The target is Gll3996, a protein from Cyanobacteriota, and the binder is a 68-residue minibinder.

Target sequence: MERERIRALVEQARQAWLAADGEAFANLFTEDGLFVVPGQRWQGREAIRKAVEQFAENYSQIQIDLQQIAVDGERAVIEWTWEDFSISTKKRTRAEDAIVVDFSNGAIRRWREYIDAETPKQPD

Starting design: SEAERDARRLFELERDYRRLQRKLAALEAMDPDDWTAYEDRATGFIKAGLKSLAEQIDALRRKMERQQ

The predicted pose of the binder on its target:
């Protein structure tokens, strides 16, 4: 899959999360696509759409900064930072994510997130 | 049979629901000072999973009640 197409899909995913748009995110996947985060997974566009919408109900002020995309054939690794505000806990948190993405026929077959909250830079 | 498959599916959904409830309780019992972005997003997605399972359980129970 072309690097430019992969970059476009990743940007569309970023925009979908910023807009809390579960349909936009789910439509980037194949029909039976798999969305994986620590502790949870959803298979199929309907399940993915609902997962994003239900997640977004408790969060606001999502900020995502794309750092890098490494491409190897039908696989990409994304590095981005994620910040959000939790409505229920009233805390703003920041993490550094690595995301492994597998593609099939120009769509996402699997999107798997690794969330690093342990490496946040501390000056001292 | 359909009834046997539905009963097995309901049992599995309810088991998964209880498992996610326990995971959420463990996260919510953590010292707030240990709460990071990891716990924050894990909690959000566990809650989403619980809502999804609750909807599936309710729908299946209604289907099974209509078939009695």
């Amino acid at each position: 899959m072309e690097r430019e197409r992969i970059r476009a899909l990743v940007e569309q995913a970023r925009q979908a999360w910023l807009a809390a748009d579960g349909e936009a995110f789910a439509n980037l996947f194949t029909e039976d696509g798999l969305f994986v985060v620590p502790g949870q997974r959803w298979q199929g566009r309907e399940a993915i759409r609902k997962a994003v919408e239900q997640f977004a109900e408790n969060y606001s002020q999502i900020q995502i900064d794309l750092q890098q995309i490494a491409v190897d054939g039908e696989r990409a690794v994304i590095e981005w930072t994620w910040e959000d505000f939790s409505i229920s806990t009233k805390k703003r948190t920041r993490a550094e994510d690595a995301i492994v993405v597998d593609f099939s026929n120009g769509a996402i077959r699997r999107w798997r997130e690794y969330i690093d909250a342990e490496t946040p830079k501390q000056p001292d | 049979s359909e009834a046997e498959r539905d009963a097995r599916r309901l049992f599995e959904l309810e088991r998964d629901y209880r498992r996610l409830q326990r995971k959420l309780a463990a996260l919510e019992a953590m010292d707030p000072d240990d709460w990071t972005a990891y716990e924050d997003r894990a909690t959000g997605f566990i809650k989403a999973g619980l809502k999804s399972l609750a909807e599936q359980i309710d729908a299946l129970r209604r289907k099974m009640e209509r078939q009695q």

All structures and outcomes here are computed predictions, untested by experiment.

The binder meets the target mainly through helix 2. Its Ala37, Arg41 and Phe45 lie largely against target strands, and its Tyr38 touches target Pro38 and Ile115. Farther along, binder Lys51 and Glu55 form salt bridges with target Glu57 and Lys50, respectively. Each round makes one mutation in the current lead, initially the starting design.

## Round 1: A37T

Binder Ala37 rests against a target strand at Thr93, Arg94 and Ala95. Threonine is expected to hurt binding and is dropped. No reliable pose emerges, perhaps because a branched side chain crowds the strand.

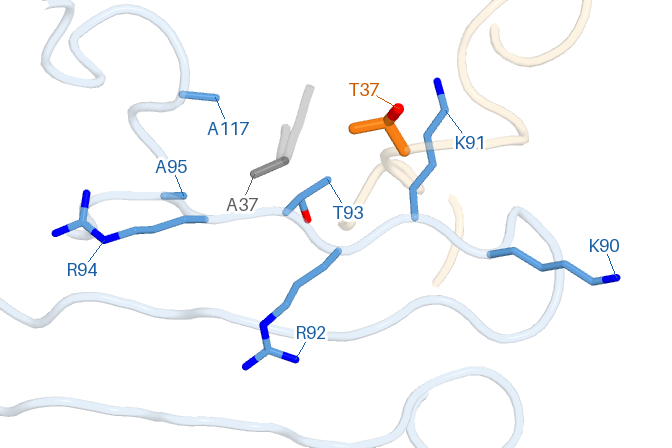
A37T overlaid on the lead's pose near target Thr93, Arg94 and Ala95, with the old side chain gray, the new one orange and target residues blue. These views use one predicted model apiece and draw its polar contacts as dashes; only those that persist from model to model count as bonds in the text.

## Round 2: D40H

Binder Asp40, in helix 2, touches target Tyr59, makes a backbone hydrogen bond to it, and sits near the like-charged target Asp84. With histidine, predicted binding is about the same, so aspartate stays. Histidine keeps the backbone bond, contacts target Ser86, Thr89 and Thr93, and hydrogen-bonds to Thr89. These gains may only offset the lost packing against Tyr59.

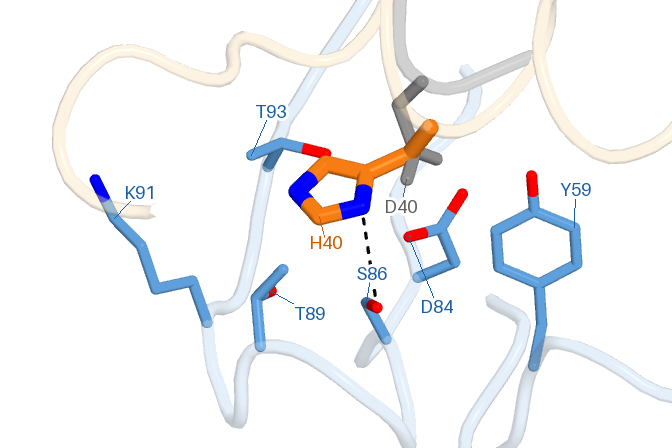
D40H with target Tyr59, Ser86, Thr89 and Thr93.

## Round 3: A26E

Ala26, in binder helix 1, has no persistent target contact. Glutamate makes little difference to predicted binding and is not kept. It finds no partner either, which probably explains the result.

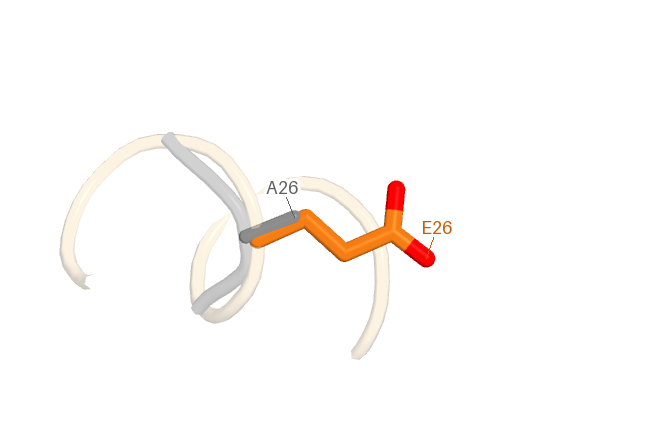
A26E, with no target residue close enough to draw.

## Round 4: F45V

Binder Phe45 nestles among target Trp17, Phe35, Val37, Trp42 and Phe55. The valine variant is predicted to bind more weakly and is set aside. Its placement is uncertain, but valine is probably too small to fill this hydrophobic pocket.

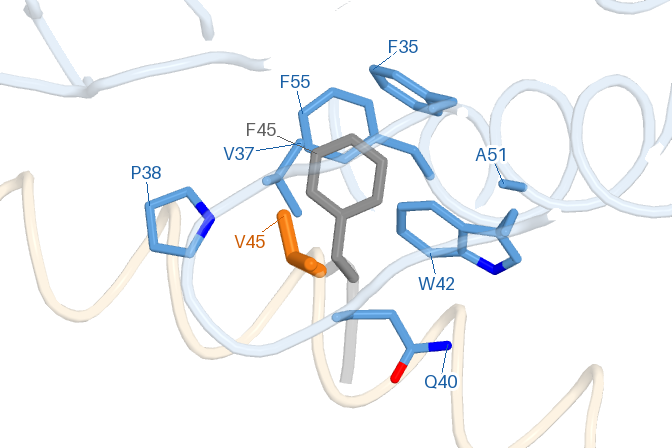
F45V with target Phe35, Val37, Trp42 and Phe55.

## Round 5: R41W

Binder Arg41 lies against target Phe55, Trp82 and Ile115 and forms salt bridges with Asp97 and Glu113. Tryptophan is expected to hurt, so arginine remains. The variant has no dependable pose; a bulky, neutral ring presumably cannot satisfy the two acids.

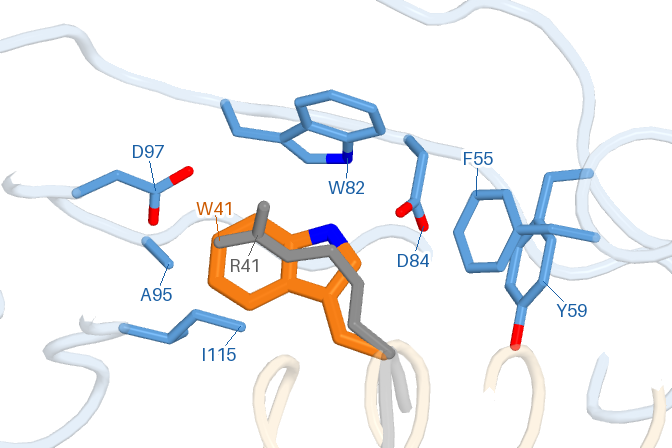
R41W overlaid on the lead's pose near target Phe55, Trp82 and Asp97.

## Round 6: R41N

Asparagine now replaces binder Arg41 between the same aromatic and acidic target residues. Predicted binding is weaker, and the lead is unchanged. The complex is poorly defined, plausibly because asparagine lacks both reach and charge.

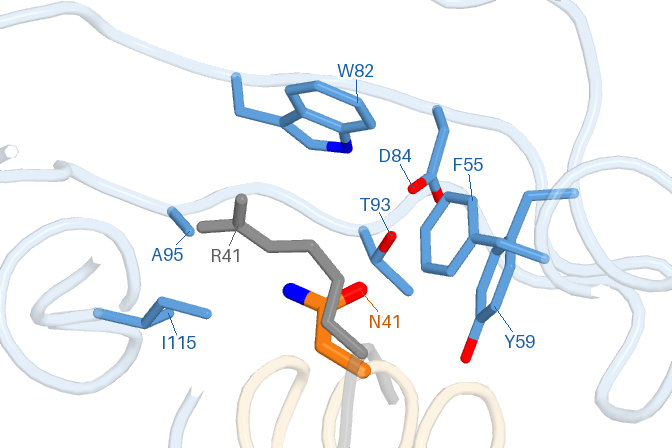
R41N with target Phe55, Trp82 and Ile115.

## Round 7: D40Y

Tyrosine takes the place of binder Asp40 beside target Tyr59 and Asp84. The mutation is expected to hurt and is discarded. No trustworthy contacts can be read. Since histidine is tolerated, tyrosine's larger, less polar ring may be the difficulty.

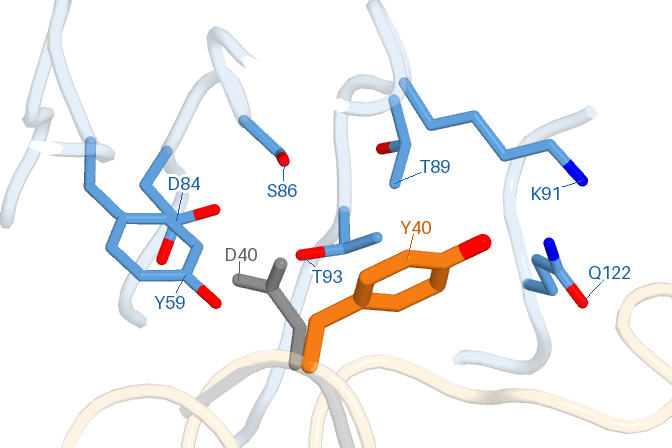
D40Y with target Tyr59, Asp84 and Thr93.

## Round 8: R41F

Binder Arg41, which touches the rings of target Phe55 and Trp82, becomes phenylalanine. This variant is predicted to bind more weakly and is not carried forward. It lacks a clear pose, suggesting that aromatic packing cannot replace the salt bridges.

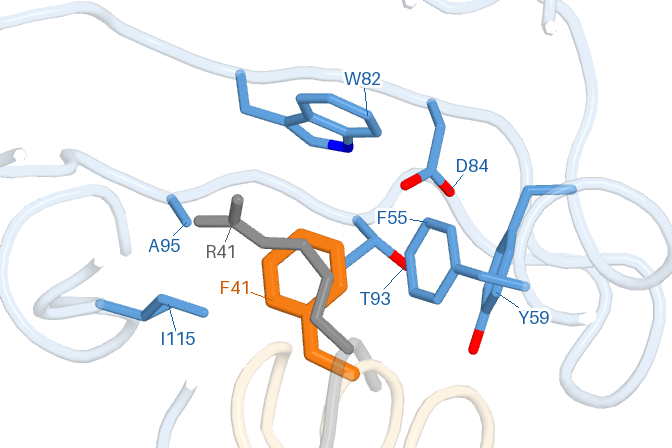
R41F with target Phe55, Tyr59 and Trp82.

## Round 9: D40A

Trimming binder Asp40 to alanine removes the carboxylate near target Asp84 and Tyr59. Weaker binding is predicted, so aspartate stays. The pose is unresolved. Relieving charge repulsion is apparently not enough, and the site may need a polar side chain.

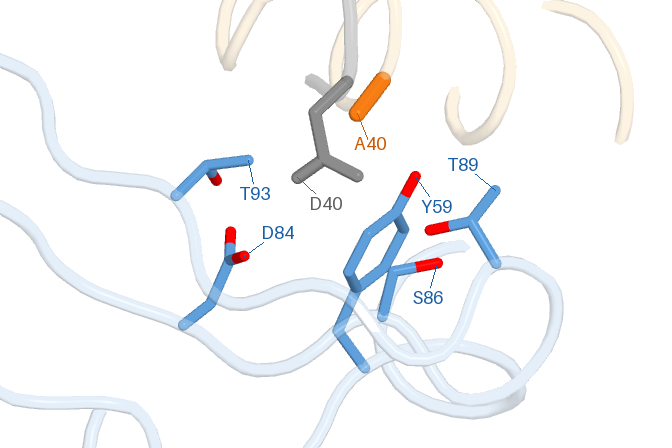
D40A with target Tyr59, Asp84 and Ser86.

## Round 10: R41H

Histidine replaces binder Arg41, the partner of target Asp97 and Glu113. It is expected to hurt and is dropped. The binder cannot be placed with confidence; histidine, short and mostly neutral, probably fails to bridge the acids.

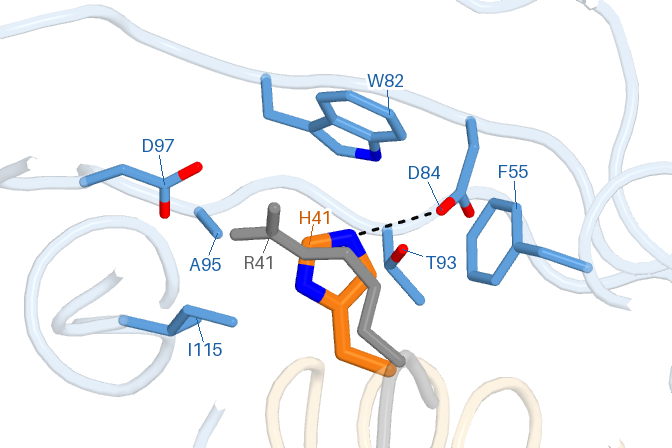
R41H with target Trp82, Asp97 and Ile115.

## Round 11: A37Y

Binder Ala37, against target Thr93 through Ala95, becomes tyrosine. The variant is predicted to bind more weakly, and alanine remains. As with threonine, there is no settled pose, consistent with room for only a small side chain.

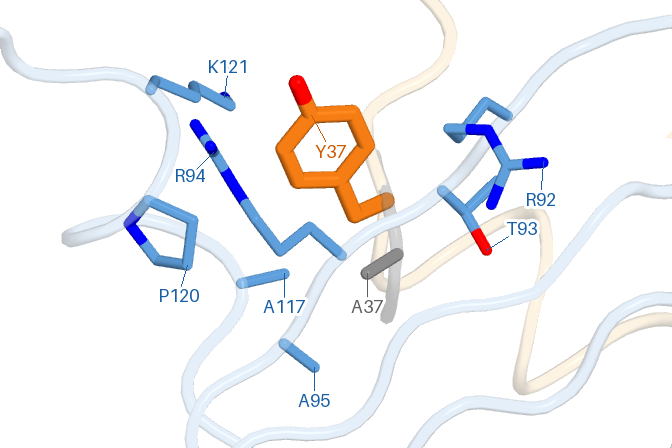
A37Y with target Thr93, Arg94 and Ala95.

## Round 12: A48S

Ala48, in binder helix 2, touches target Gln54. Serine is expected to hurt and is not kept. There are no reliable contacts to explain this, though serine's polarity or lower helix propensity could contribute.

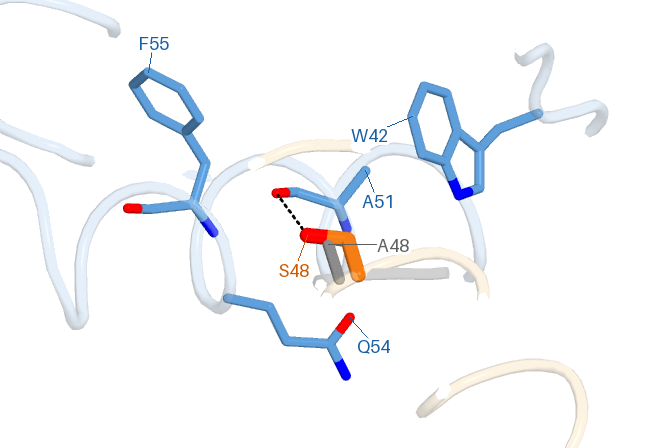
A48S with target Trp42, Ala51 and Gln54.

## Round 13: E65A

Glu65, near the end of binder helix 2, makes no lasting contact with the target. Alanine leaves predicted binding essentially level, and the lead stands. It also has no steady partner, so the position appears to lie outside the interface.

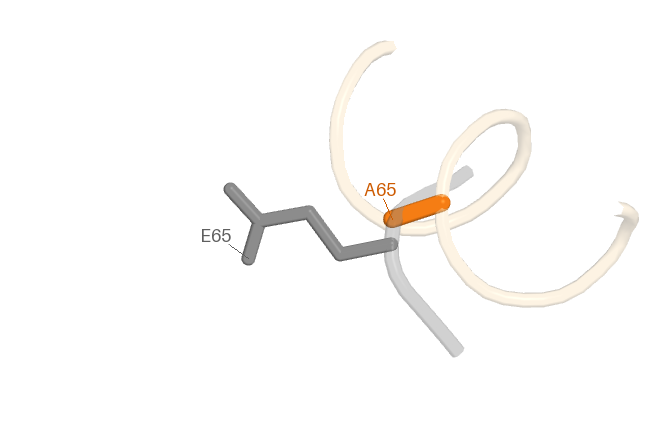
E65A, with no target residue within drawing range.

## Round 14: L20N

Leu20, in binder helix 1, leans on target Gln40. With asparagine, the design is predicted to bind far more tightly and becomes the current lead. Asn20 hydrogen-bonds to that glutamine, and binder Ala48 gains contact with target Trp42. An amide likely suits this polar partner better than leucine does, and may also let helix 2 seat better.

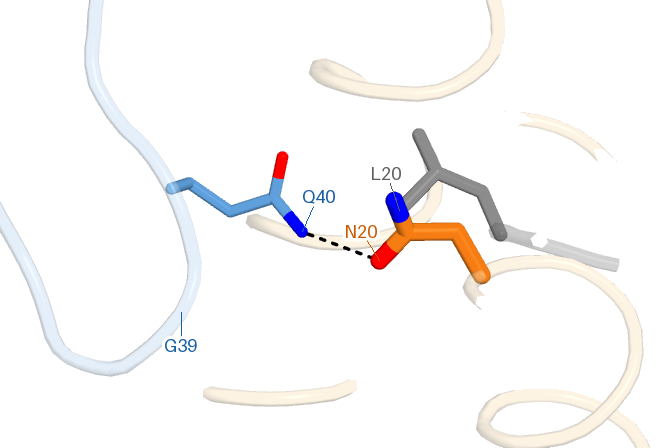
L20N with target Gly39 and Gln40.

## Round 15: A48R

In the current lead, binder Ala48 sits against target Trp42 and Ala51. Arginine is expected to hurt badly and is discarded. No convincing pose is found, probably because the long, charged side chain cannot fit at such a close approach.

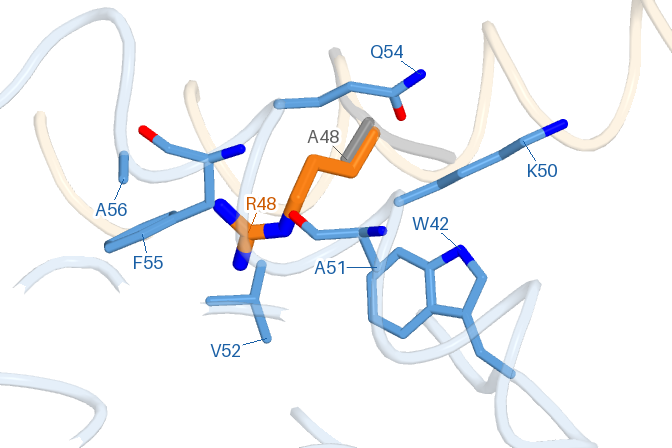
A48R overlaid on the lead's pose near target Trp42, Ala51 and Gln54.

## Round 16: G44M

Gly44, in binder helix 2, makes a backbone hydrogen bond to target Tyr59. The methionine variant is predicted to bind much more weakly, so glycine stays. Its arrangement is uncertain, but the added side chain may push the helix off the target.

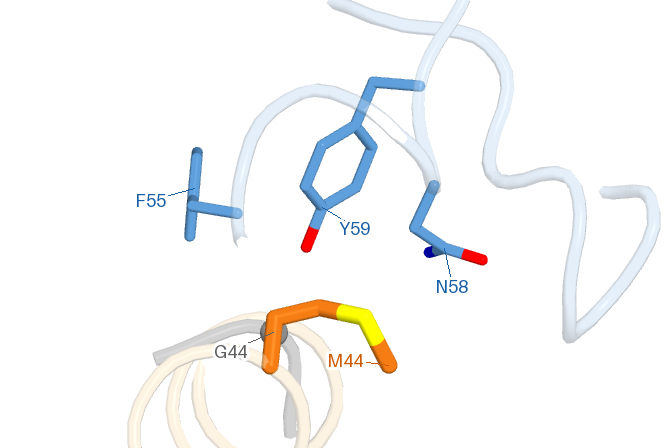
G44M with target Phe55, Asn58 and Tyr59.

## Round 17: R41K

Lysine replaces binder Arg41, which spans target Phe55, Trp82, Ile115 and the two acids. Binding is predicted to weaken, and arginine is retained. Lysine preserves the salt bridges to Asp97 and Glu113 and the packing against Trp82 and Ile115, but loses Phe55. Arginine's flat guanidinium group thus seems to matter along with its charge.

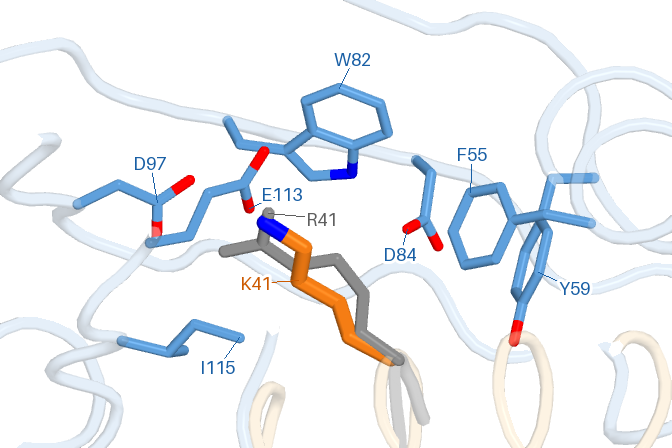
R41K with target Phe55, Trp82, Asp97 and Glu113.

## Round 18: A42I

Ala42, in binder helix 2, has no consistent target contact. Isoleucine is expected to help and joins Asn20 in the current lead. It reaches target Pro38, and this added hydrophobic packing is the likely benefit. Meanwhile, binder Asp40 trades a hydrogen bond with target Thr93 for one with Ser86, and binder Pro32 loses its backbone bond to target Lys91.

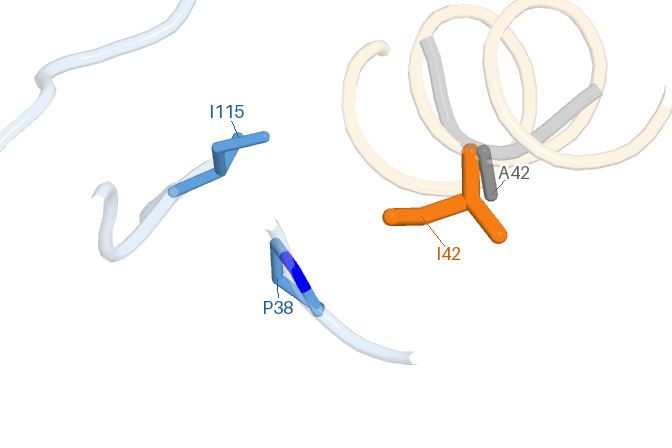
A42I with target Pro38 and Ile115.

## Round 19: D40Q

Binder Asp40 now hydrogen-bonds to target Ser86, while still touching Tyr59 and lying near Asp84. The glutamine variant is predicted to bind more tightly and becomes the current lead. Glutamine keeps the backbone bond to Tyr59, rests against target Ser86 and Thr93, and hydrogen-bonds to Asp84, Thr89, Thr93 and the backbone of Lys91. Binder Asp33, in the loop, also gains a salt bridge to target Lys91. The neutral amide probably turns a repulsive neighbour into a partner while satisfying the surrounding polar groups.

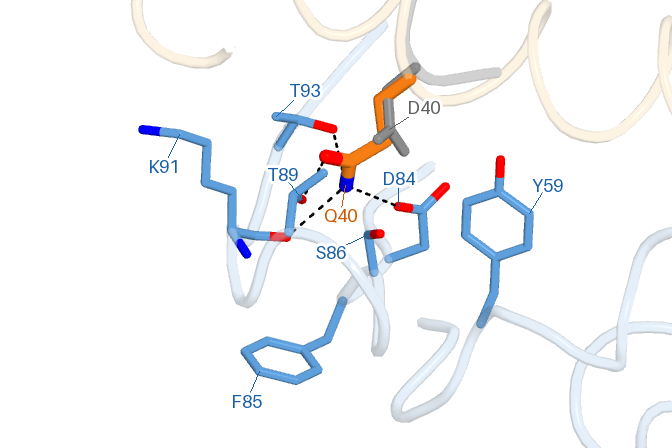
D40Q with target Asp84, Ser86, Thr89, Lys91 and Thr93.

## The final design and what the target favors

The best design overall carries L20N, D40Q and A42I and is predicted to bind far more tightly than the start, with a confidently modelled interface.

Final sequence: SEAERDARRLFELERDYRRNQRKLAALEAMDPDDWTAYEQRITGFIKAGLKSLAEQIDALRRKMERQQ

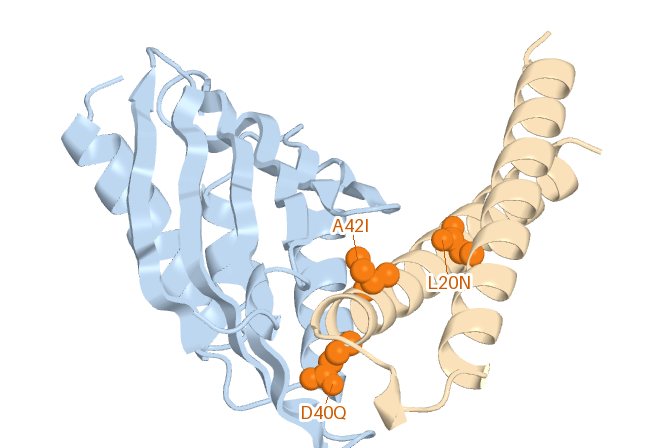
The final complex, with the target pale blue, the binder pale orange and the L20N, D40Q and A42I side chains as orange spheres.

The predictions favor a helix anchored by binder Phe45 in the aromatic pocket and Arg41 against target Phe55, Asp97 and Glu113. Valine at 45 and every replacement tried at 41, even lysine, are expected to hurt. Where the helix runs close to the target, they favor the small binder residues Ala37, Gly44 and Ala48. Added bulk is disfavored at all three, as is even serine at 48.

Around this core, the predictions favor amides at polar sites: binder Asn20 facing target Gln40, and binder Gln40 facing target Asp84 and its neighbours. Alanine and tyrosine are best avoided at binder position 40, while a hydrophobic side chain long enough to reach target Pro38, such as isoleucine, is preferred at position 42.